User: The target is an SMI1/KNR4 family protein from Megamonas: MNIEFMLKNFNIEKEKGATKEEITIAEKIYNFVLPNFYKEMLIFSNGMDIDSIVGEENFISLFGLKRIYEDNRDLYETSIYLPGFLVIGCTGGEEVLVVEQKKQTKKIYIYDDDALFPNEETFVVVNIEKWFLNGCPMGEELYKCIY

The starting design is a 94-residue minibinder: GKREKRIARDLVKLARAATRSINESEALLANPELQNVKTLEKVLFRLVRGAEILRKVIKQKPGGKATPSEQAILDIADDLRIELTAALEEAKAQ

In silico complex, binder last:
């Protein structure tokens, strides 16, 4: 996956990238497993905002390593409500972005932020590459990006 | 800093879950024909969860205190929780 190509048409508010070593240490200390695609994104930027060219409410906030740990522990309580998953981001709307704790996946689960539990009515699964290449759509246009 | 502003922005949007769950609860209570056990359990869960999230967001603010508006939202959510709980018990008795 080419992160720079995938993100080239977005307005990115970038941070310093994490090193491979920092990510490995974080997975051990925080006791979670991140998908390889998200590790690549963290190397590019340890957390970032992705602003839509159109409309203020079409932003995506992707979490850095520390925030993934703290928000999943303190806010989302994913070990209770969605075991085996992690919230890695949110949108300007009512959505949160969730991944399996699994090295080999390109799935992002998009949930309403008040319905984080295993319920097919409450999420859509997209392919990360398709979702970004289609401009990170929400709502009905998500079906262009289905896994 | 910039990171703190992002986190604060994201928390404000997360706090809106409480208002959304209140609206959903009020709509369900106004429509008895929709009040089956499955729907009531789902809506009640979202209401309880939305209120919990708002309380956690409030704790992370400087000072850690609800504004009058936030407190009103929590009070409404608690009243609706009682009403939905009663409706759920009635639906289970059917």
């Amino acid at each position: 996956m080419n992160i720079e190509f995938m993100l080239k048409n977005f307005n990115i508010e970038k941070e310093k990238g994490a090193t491979k070593e920092e990510i490995t240490i974080a997975e051990k200390i925080y006791n979670f497993v991140l998908p390889n695609f998200y590790k690549e994104m963290l190397i590019f930027s340890n957390g970032m905002d992705i602003d839509s060219i159109v409309g203020e409410e079409n932003f995506i906030s992707l979490f850095g390593l520390k925030r993934i740990y703290e928000d999943n522990r303190d806010l989302y309580e994913t070990s209770i409500y969605l075991p085996g998953f992690l919230v890695i981001g949110c949108t300007g709307g009512e959505e949160v972005l969730v991944v399996e704790q699994k090295k080999q996946t390109k799935k992002i689960y998009i949930y309403d932020d008040d319905a984080l539990f295993p319920n097919e009515e409450t999420f859509v699964v997209v392919n990360i590459e398709k979702w970004f290449l289609n401009g990170c759509p929400m709502g009905e246009e998500l079906y262009k990006c289905i896994y | 800093g910039k990171r703190e502003k992002r986190i604060a922005r994201d928390l404000v949007k997360l706090a809106r879950a409480a208002t959304r769950s209140i609206n959903e609860s009020e709509a369900l209570l106004a429509n008895p024909e929709l009040q089956n056990v499955k729907t009531l359990e789902k809506v009640l869960f979202r209401l309880v969860r939305g209120a919990e999230i708002l309380r956690k967001v409030i704790k992370q603010k400087p000072g850690g205190k609800a504004t009058p508006s936030e407190q009103a939202i929590l009070d409404i959510a608690d009243d609706l929780r009682i009403e939905l709980t009663a409706a759920l018990e009635e639906a289970k008795a059917q």

Where do they meet?

Expert: The binder's first two helices lie across a largely acidic site. The target offers charged partners such as Asp49, Arg67, Glu94 and Asp112 through Asp114, alongside hydrophobic surface at Phe59, Leu75, Tyr81 and Phe117. All structures and binding changes here come from computational modelling, not measurement.

User: How do the binder mutations R6N, R9W and A17F together alter recognition of the target?

Expert: Predicted recognition worsens greatly. In the starting binder's first helix, Arg6 and Arg9 both pair with target Asp49, and Arg6 also reaches target Glu13 and Glu15, while Ala17 makes little contact. Losing those charges may be the problem, but the variant cannot be placed reliably.

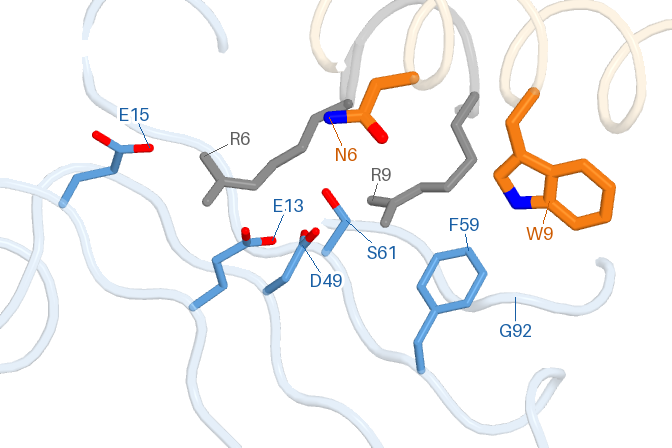
R6N and R9W are overlaid on the earlier pose, with old side chains gray, new ones orange and target residues, including Glu15, Asp49 and Phe59, blue. Each close-up shows one of several predicted models, with close polar atoms joined by dashes; the discussion ignores those that don't recur across predictions.

User: Would the binder bind better or worse after R9F alone?

Expert: Far worse, the model predicts, with no dependable pose. Binder Arg9 forms a salt bridge with target Asp49 and rests against target Phe59. An aromatic ring apparently cannot replace that combination of charge and packing.

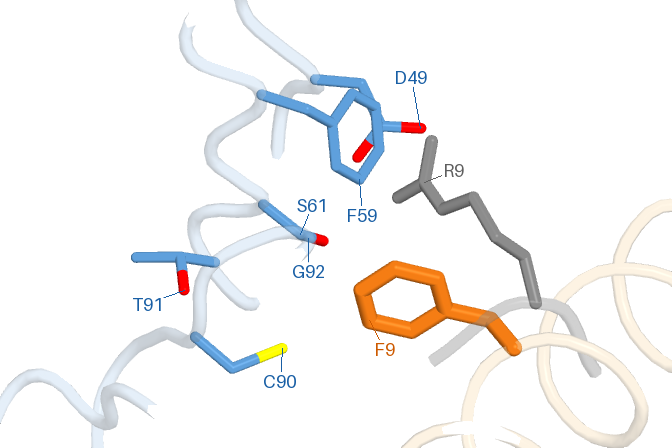
R9F is shown near target Asp49, Phe59 and Ser61.

User: Does a variant with K13L and F45L bind more tightly or more loosely?

Expert: Much more loosely, by prediction. Binder Lys13 hydrogen-bonds to the backbone of target Gly92, and binder Phe45 lies against target Tyr81 and Phe117. Leucine supplies neither a side-chain donor nor a ring, though without a trustworthy pose its contacts are unknown.

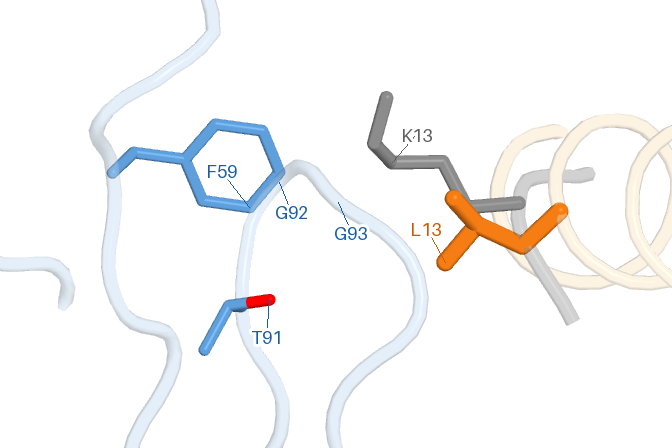
K13L is overlaid on the earlier pose beside target Phe59, Thr91 and Gly92.

User: True or false: A17S would boost affinity.

Expert: False; predicted affinity stays about level. Like alanine, the binder's new serine only grazes target Asp113 and Asp114. The starting design remains the baseline.

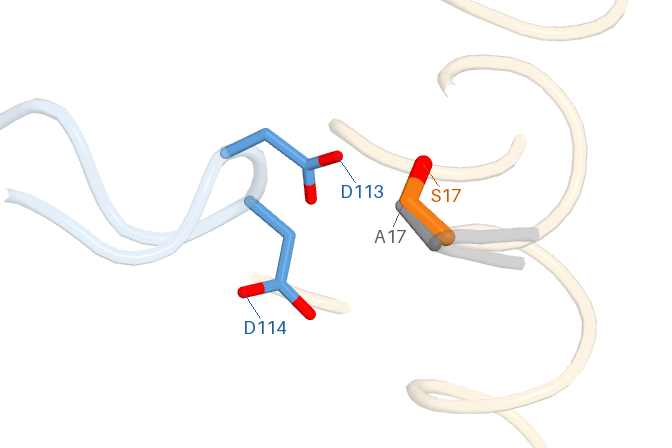
A17S is shown beside target Asp113 and Asp114.

User: What do K13Y, F45I and R49Y do to recognition?

Expert: It worsens sharply in the model, and no reliable complex emerges. Besides the binder's Lys13 and Phe45, this replaces its Arg49, which pairs with target Glu77 and hydrogen-bonds to the target backbone at Leu75 and Tyr76. Any of these losses could matter.

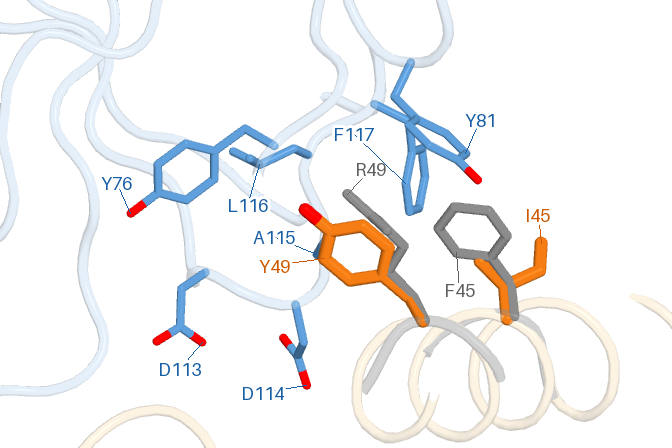
R49Y and F45I are overlaid on the earlier pose near target Tyr76, Tyr81 and Phe117.

User: Is binding better or worse after K13R, K42I and Q60R?

Expert: Better, as modelled, so this becomes the baseline. Binder Arg13 gains a salt bridge to target Asp113 and hydrogen bonds to the target backbone at Thr91 and Gly93. Binder Arg60 keeps glutamine's contact with target Leu75 and adds pairing with Asp71 and Asp74, while binder Ile42 just brushes target Phe117. The arginines plausibly suit this acidic surface, but no mutation is isolated.

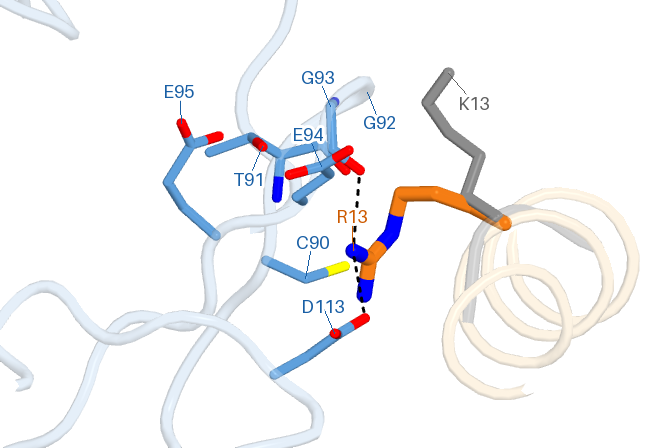
K13R is shown with target Thr91, Gly93 and Asp113.

User: With I7Y and D10S, is binding tighter or looser than the baseline's?

Expert: Looser, according to the prediction. Binder position 7 leans on target Arg67 either way. Binder Ser10 offers that arginine a hydrogen bond where Asp10 makes a salt bridge, which may be a poor trade.

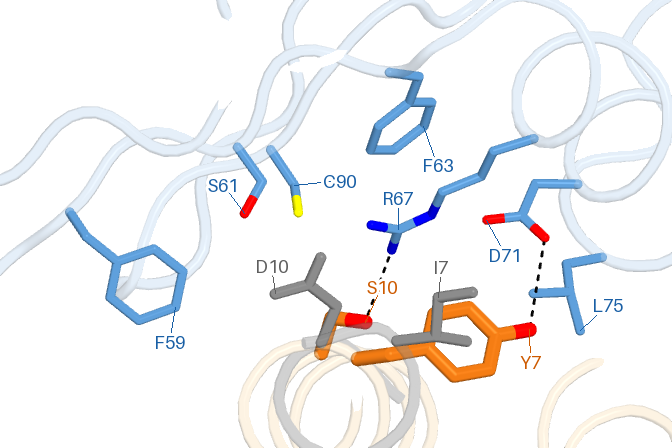
D10S and I7Y are shown around target Ser61, Arg67 and Cys90.

User: True or false: A17S combined with R46G would raise affinity.

Expert: True, computed affinity goes up, and both mutations carry forward. Binder Ser17 now meets target Glu94, while binder position 46 touches the target only lightly before and after. Since A17S alone is neutral in the starting design, R46G or the changed surroundings may contribute; the contacts leave it unclear.

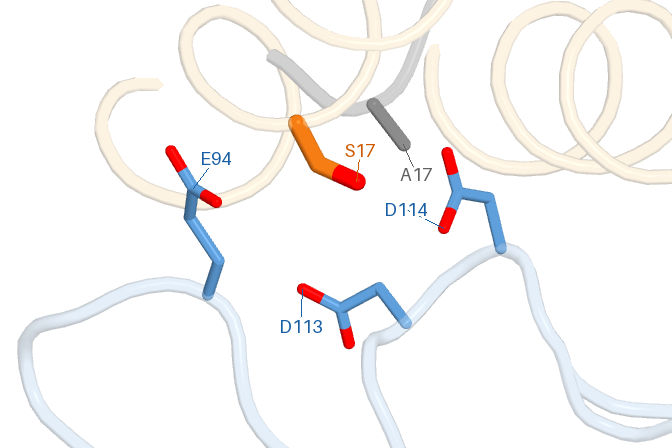
A17S is shown with target Glu94, Asp113 and Asp114.

User: How do L14Y and E52M affect recognition?

Expert: Modelled recognition worsens. Binder Tyr14 hydrogen-bonds to target Tyr76 and contacts target Asp114 instead of Asp113, while binder Arg13 loses its own bond to Tyr76. That rearrangement might outweigh removing binder Glu52 from beside the like-charged target Glu77.

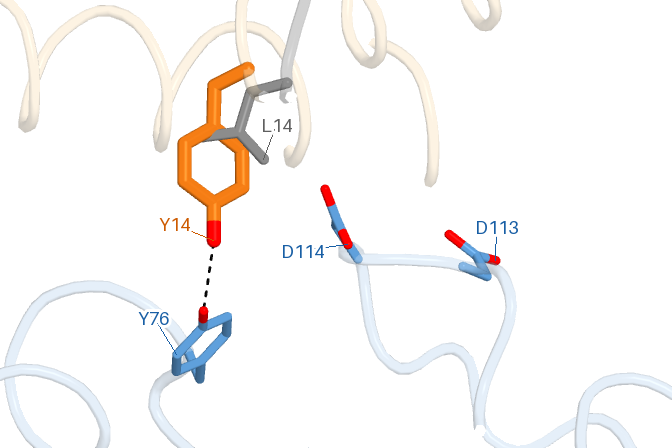
L14Y is shown near target Tyr76, Asp113 and Asp114.

User: Would the binder bind better or worse after K5D, K38R and F45I?

Expert: Far worse, by the model's estimate. Binder position 5 loses its salt bridge to target Glu13, although binder Arg38 gains one to target Glu121. Binder Ile45 retains target Phe117 but misses Tyr81 and Leu116, suggesting that the larger ring covers this patch better.

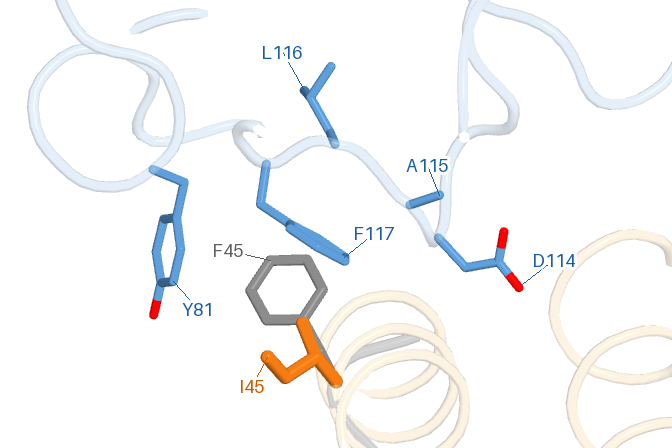
F45I is shown against target Tyr81, Leu116 and Phe117.

User: Does the G46Q variant hold the target more tightly or more loosely?

Expert: More tightly, in the prediction, making it the new baseline. Where glycine hardly reaches the target, binder Gln46 hydrogen-bonds to target Asp114 and settles against Ala115 and Phe117. Filling that space probably explains the gain.

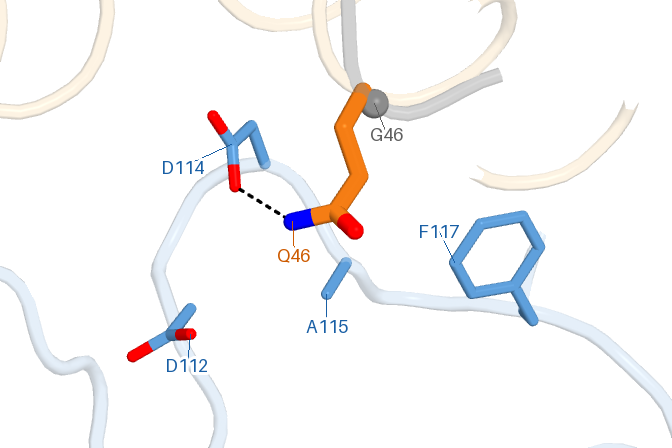
G46Q is shown with target Asp114, Ala115 and Phe117.

User: True or false: D79E would increase affinity.

Expert: False; expected affinity is about the same, and the baseline stands. This position on the binder's third helix makes no lasting target contact with either side chain.

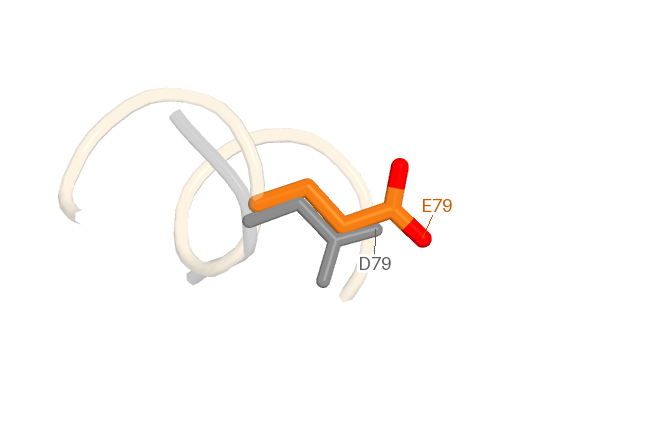
D79E is shown with no target residue close enough to draw.

User: How does recognition change with R16E and K38R?

Expert: It is predicted to worsen greatly. Binder Arg16 hydrogen-bonds to the backbone of target Gly92 and lies against target Glu94; glutamate loses both contacts, perhaps through repulsion. Binder position 38 exchanges target Glu120 for Asn119 and Glu121, and the whole pose shifts.

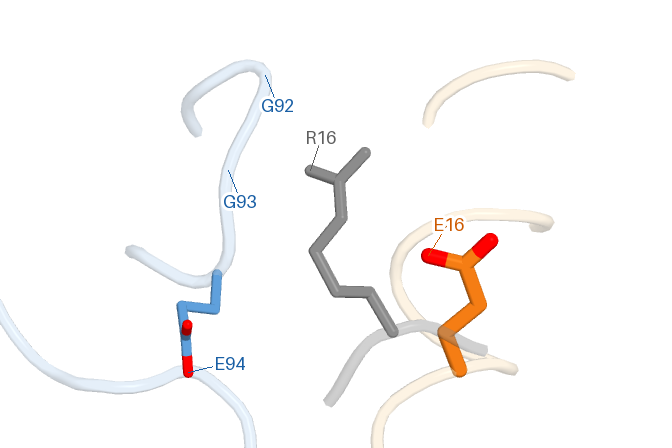
R16E is shown near target Gly92, Gly93 and Glu94.

User: Better or worse after F45N, R49P and I53R?

Expert: Predicted binding is far worse, with no credible pose. In the baseline, these binder residues cover target Leu75, Tyr76, Tyr81 and Phe117. Polar replacements probably suit that surface poorly, and proline may disrupt the binder's second helix.

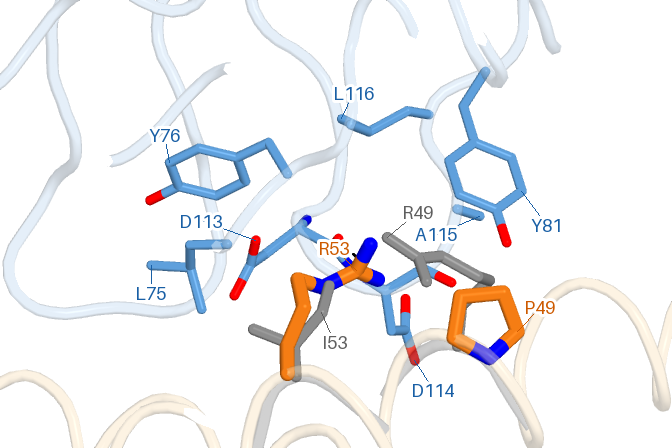
I53R and R49P are shown near target Leu75, Tyr76 and Tyr81.

User: Do E24N and G50A tighten or loosen binding?

Expert: They loosen it in the model. Neither new residue makes steady target contact, and the old ones make little or none, so the cause is unclear. It may be indirect, as binder Arg20 loses its hold on target Asp112 and binder Arg13 switches from target Asp113 to Asp114.

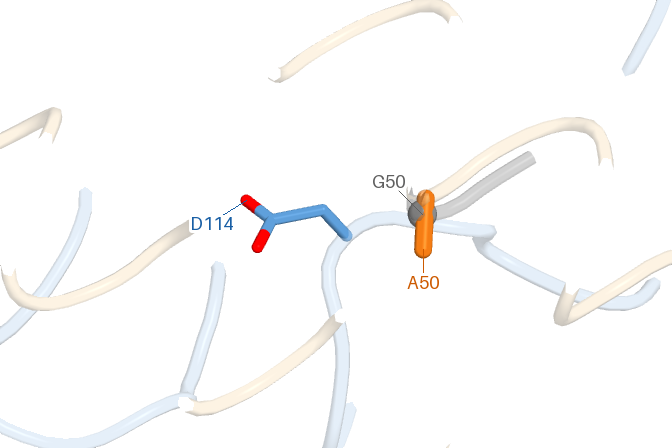
G50A is shown beside target Asp114.

User: True or false: R6Q with Q46R would boost affinity.

Expert: True, predicted affinity rises, and both mutations are kept. Binder Arg6 by now sits against target Arg67, and glutamine preserves that contact without the like charge. Binder Arg46 gives up glutamine's contact with target Phe117 but forms salt bridges to Asp112 and Asp114, which it lacks in the starting design. Either change could help.

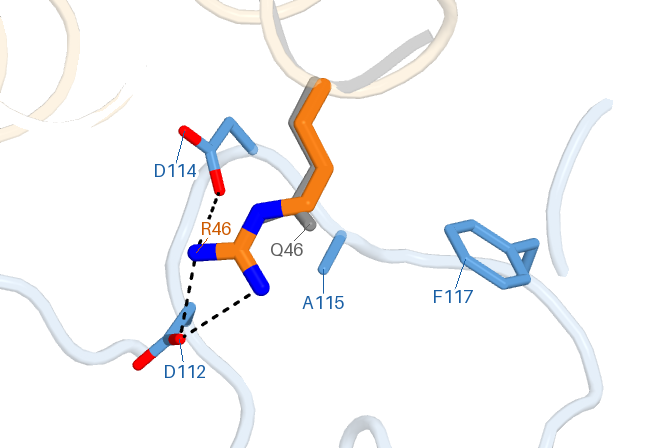
Q46R is shown with target Asp112, Asp114 and Ala115.

User: How does R20Q alter recognition?

Expert: Computed recognition worsens. Binder Arg20 pairs with target Glu94, Asp112 and Asp114, whereas glutamine merely skims Glu94. This acidic cluster appears to favor a long, positive side chain.

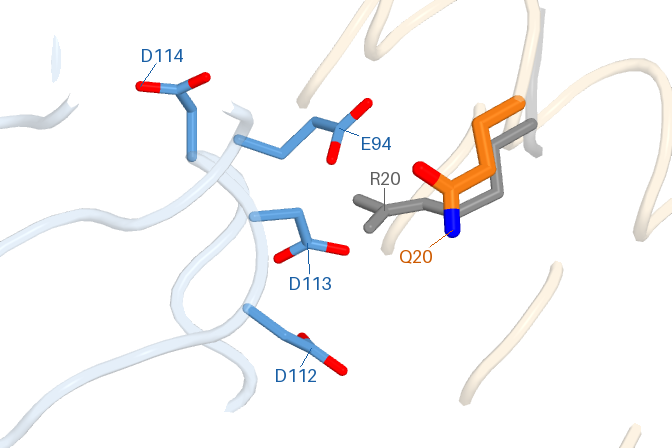
R20Q is shown facing target Glu94, Asp112 and Asp114.

User: Which design ranks best overall?

Expert: The one carrying R6Q, K13R, A17S, K42I and Q60R, with position 46 back at arginine. It is predicted to bind far better than the start, with a confidently modelled interface.

Its sequence is: GKREKQIARDLVRLARSATRSINESEALLANPELQNVKTLEIVLFRLVRGAEILRKVIKRKPGGKATPSEQAILDIADDLRIELTAALEEAKAQ

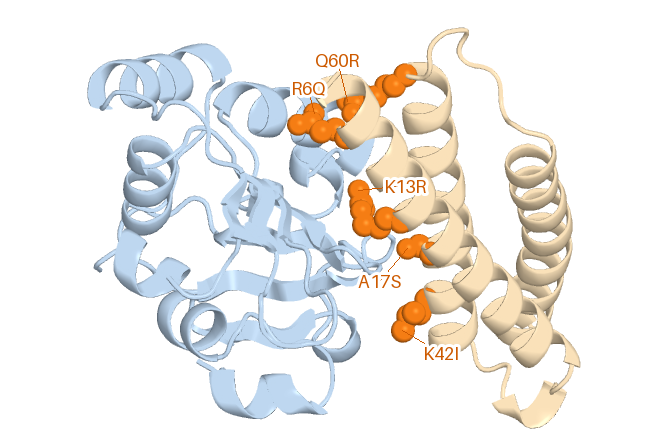
The final complex shows the target in pale blue and the binder in pale orange, with side chains that differ from the start as orange spheres.

User: What does this target want from a binder?

Expert: The predictions favor arginines facing its acidic groups and exposed backbone: binder positions 9, 13, 16 and 20 on the first helix, and 46, 49 and 60 on the second. Single mutations support Arg9, Arg20 and a side chain that reaches the target from position 46; the rest is inferred from contacts and combined changes. Near target Arg67 the preference differs, with the binder's acidic Asp10 and neutral Gln6 favored.

They also favor hydrophobic cover, with binder Phe45 on target Tyr81 and Phe117, and binder Ile53 and Val57 on target Leu75. They argue against stripping charge from the paired arginines, placing an acid beside target Glu94, shrinking binder Phe45 or putting proline in a contact helix.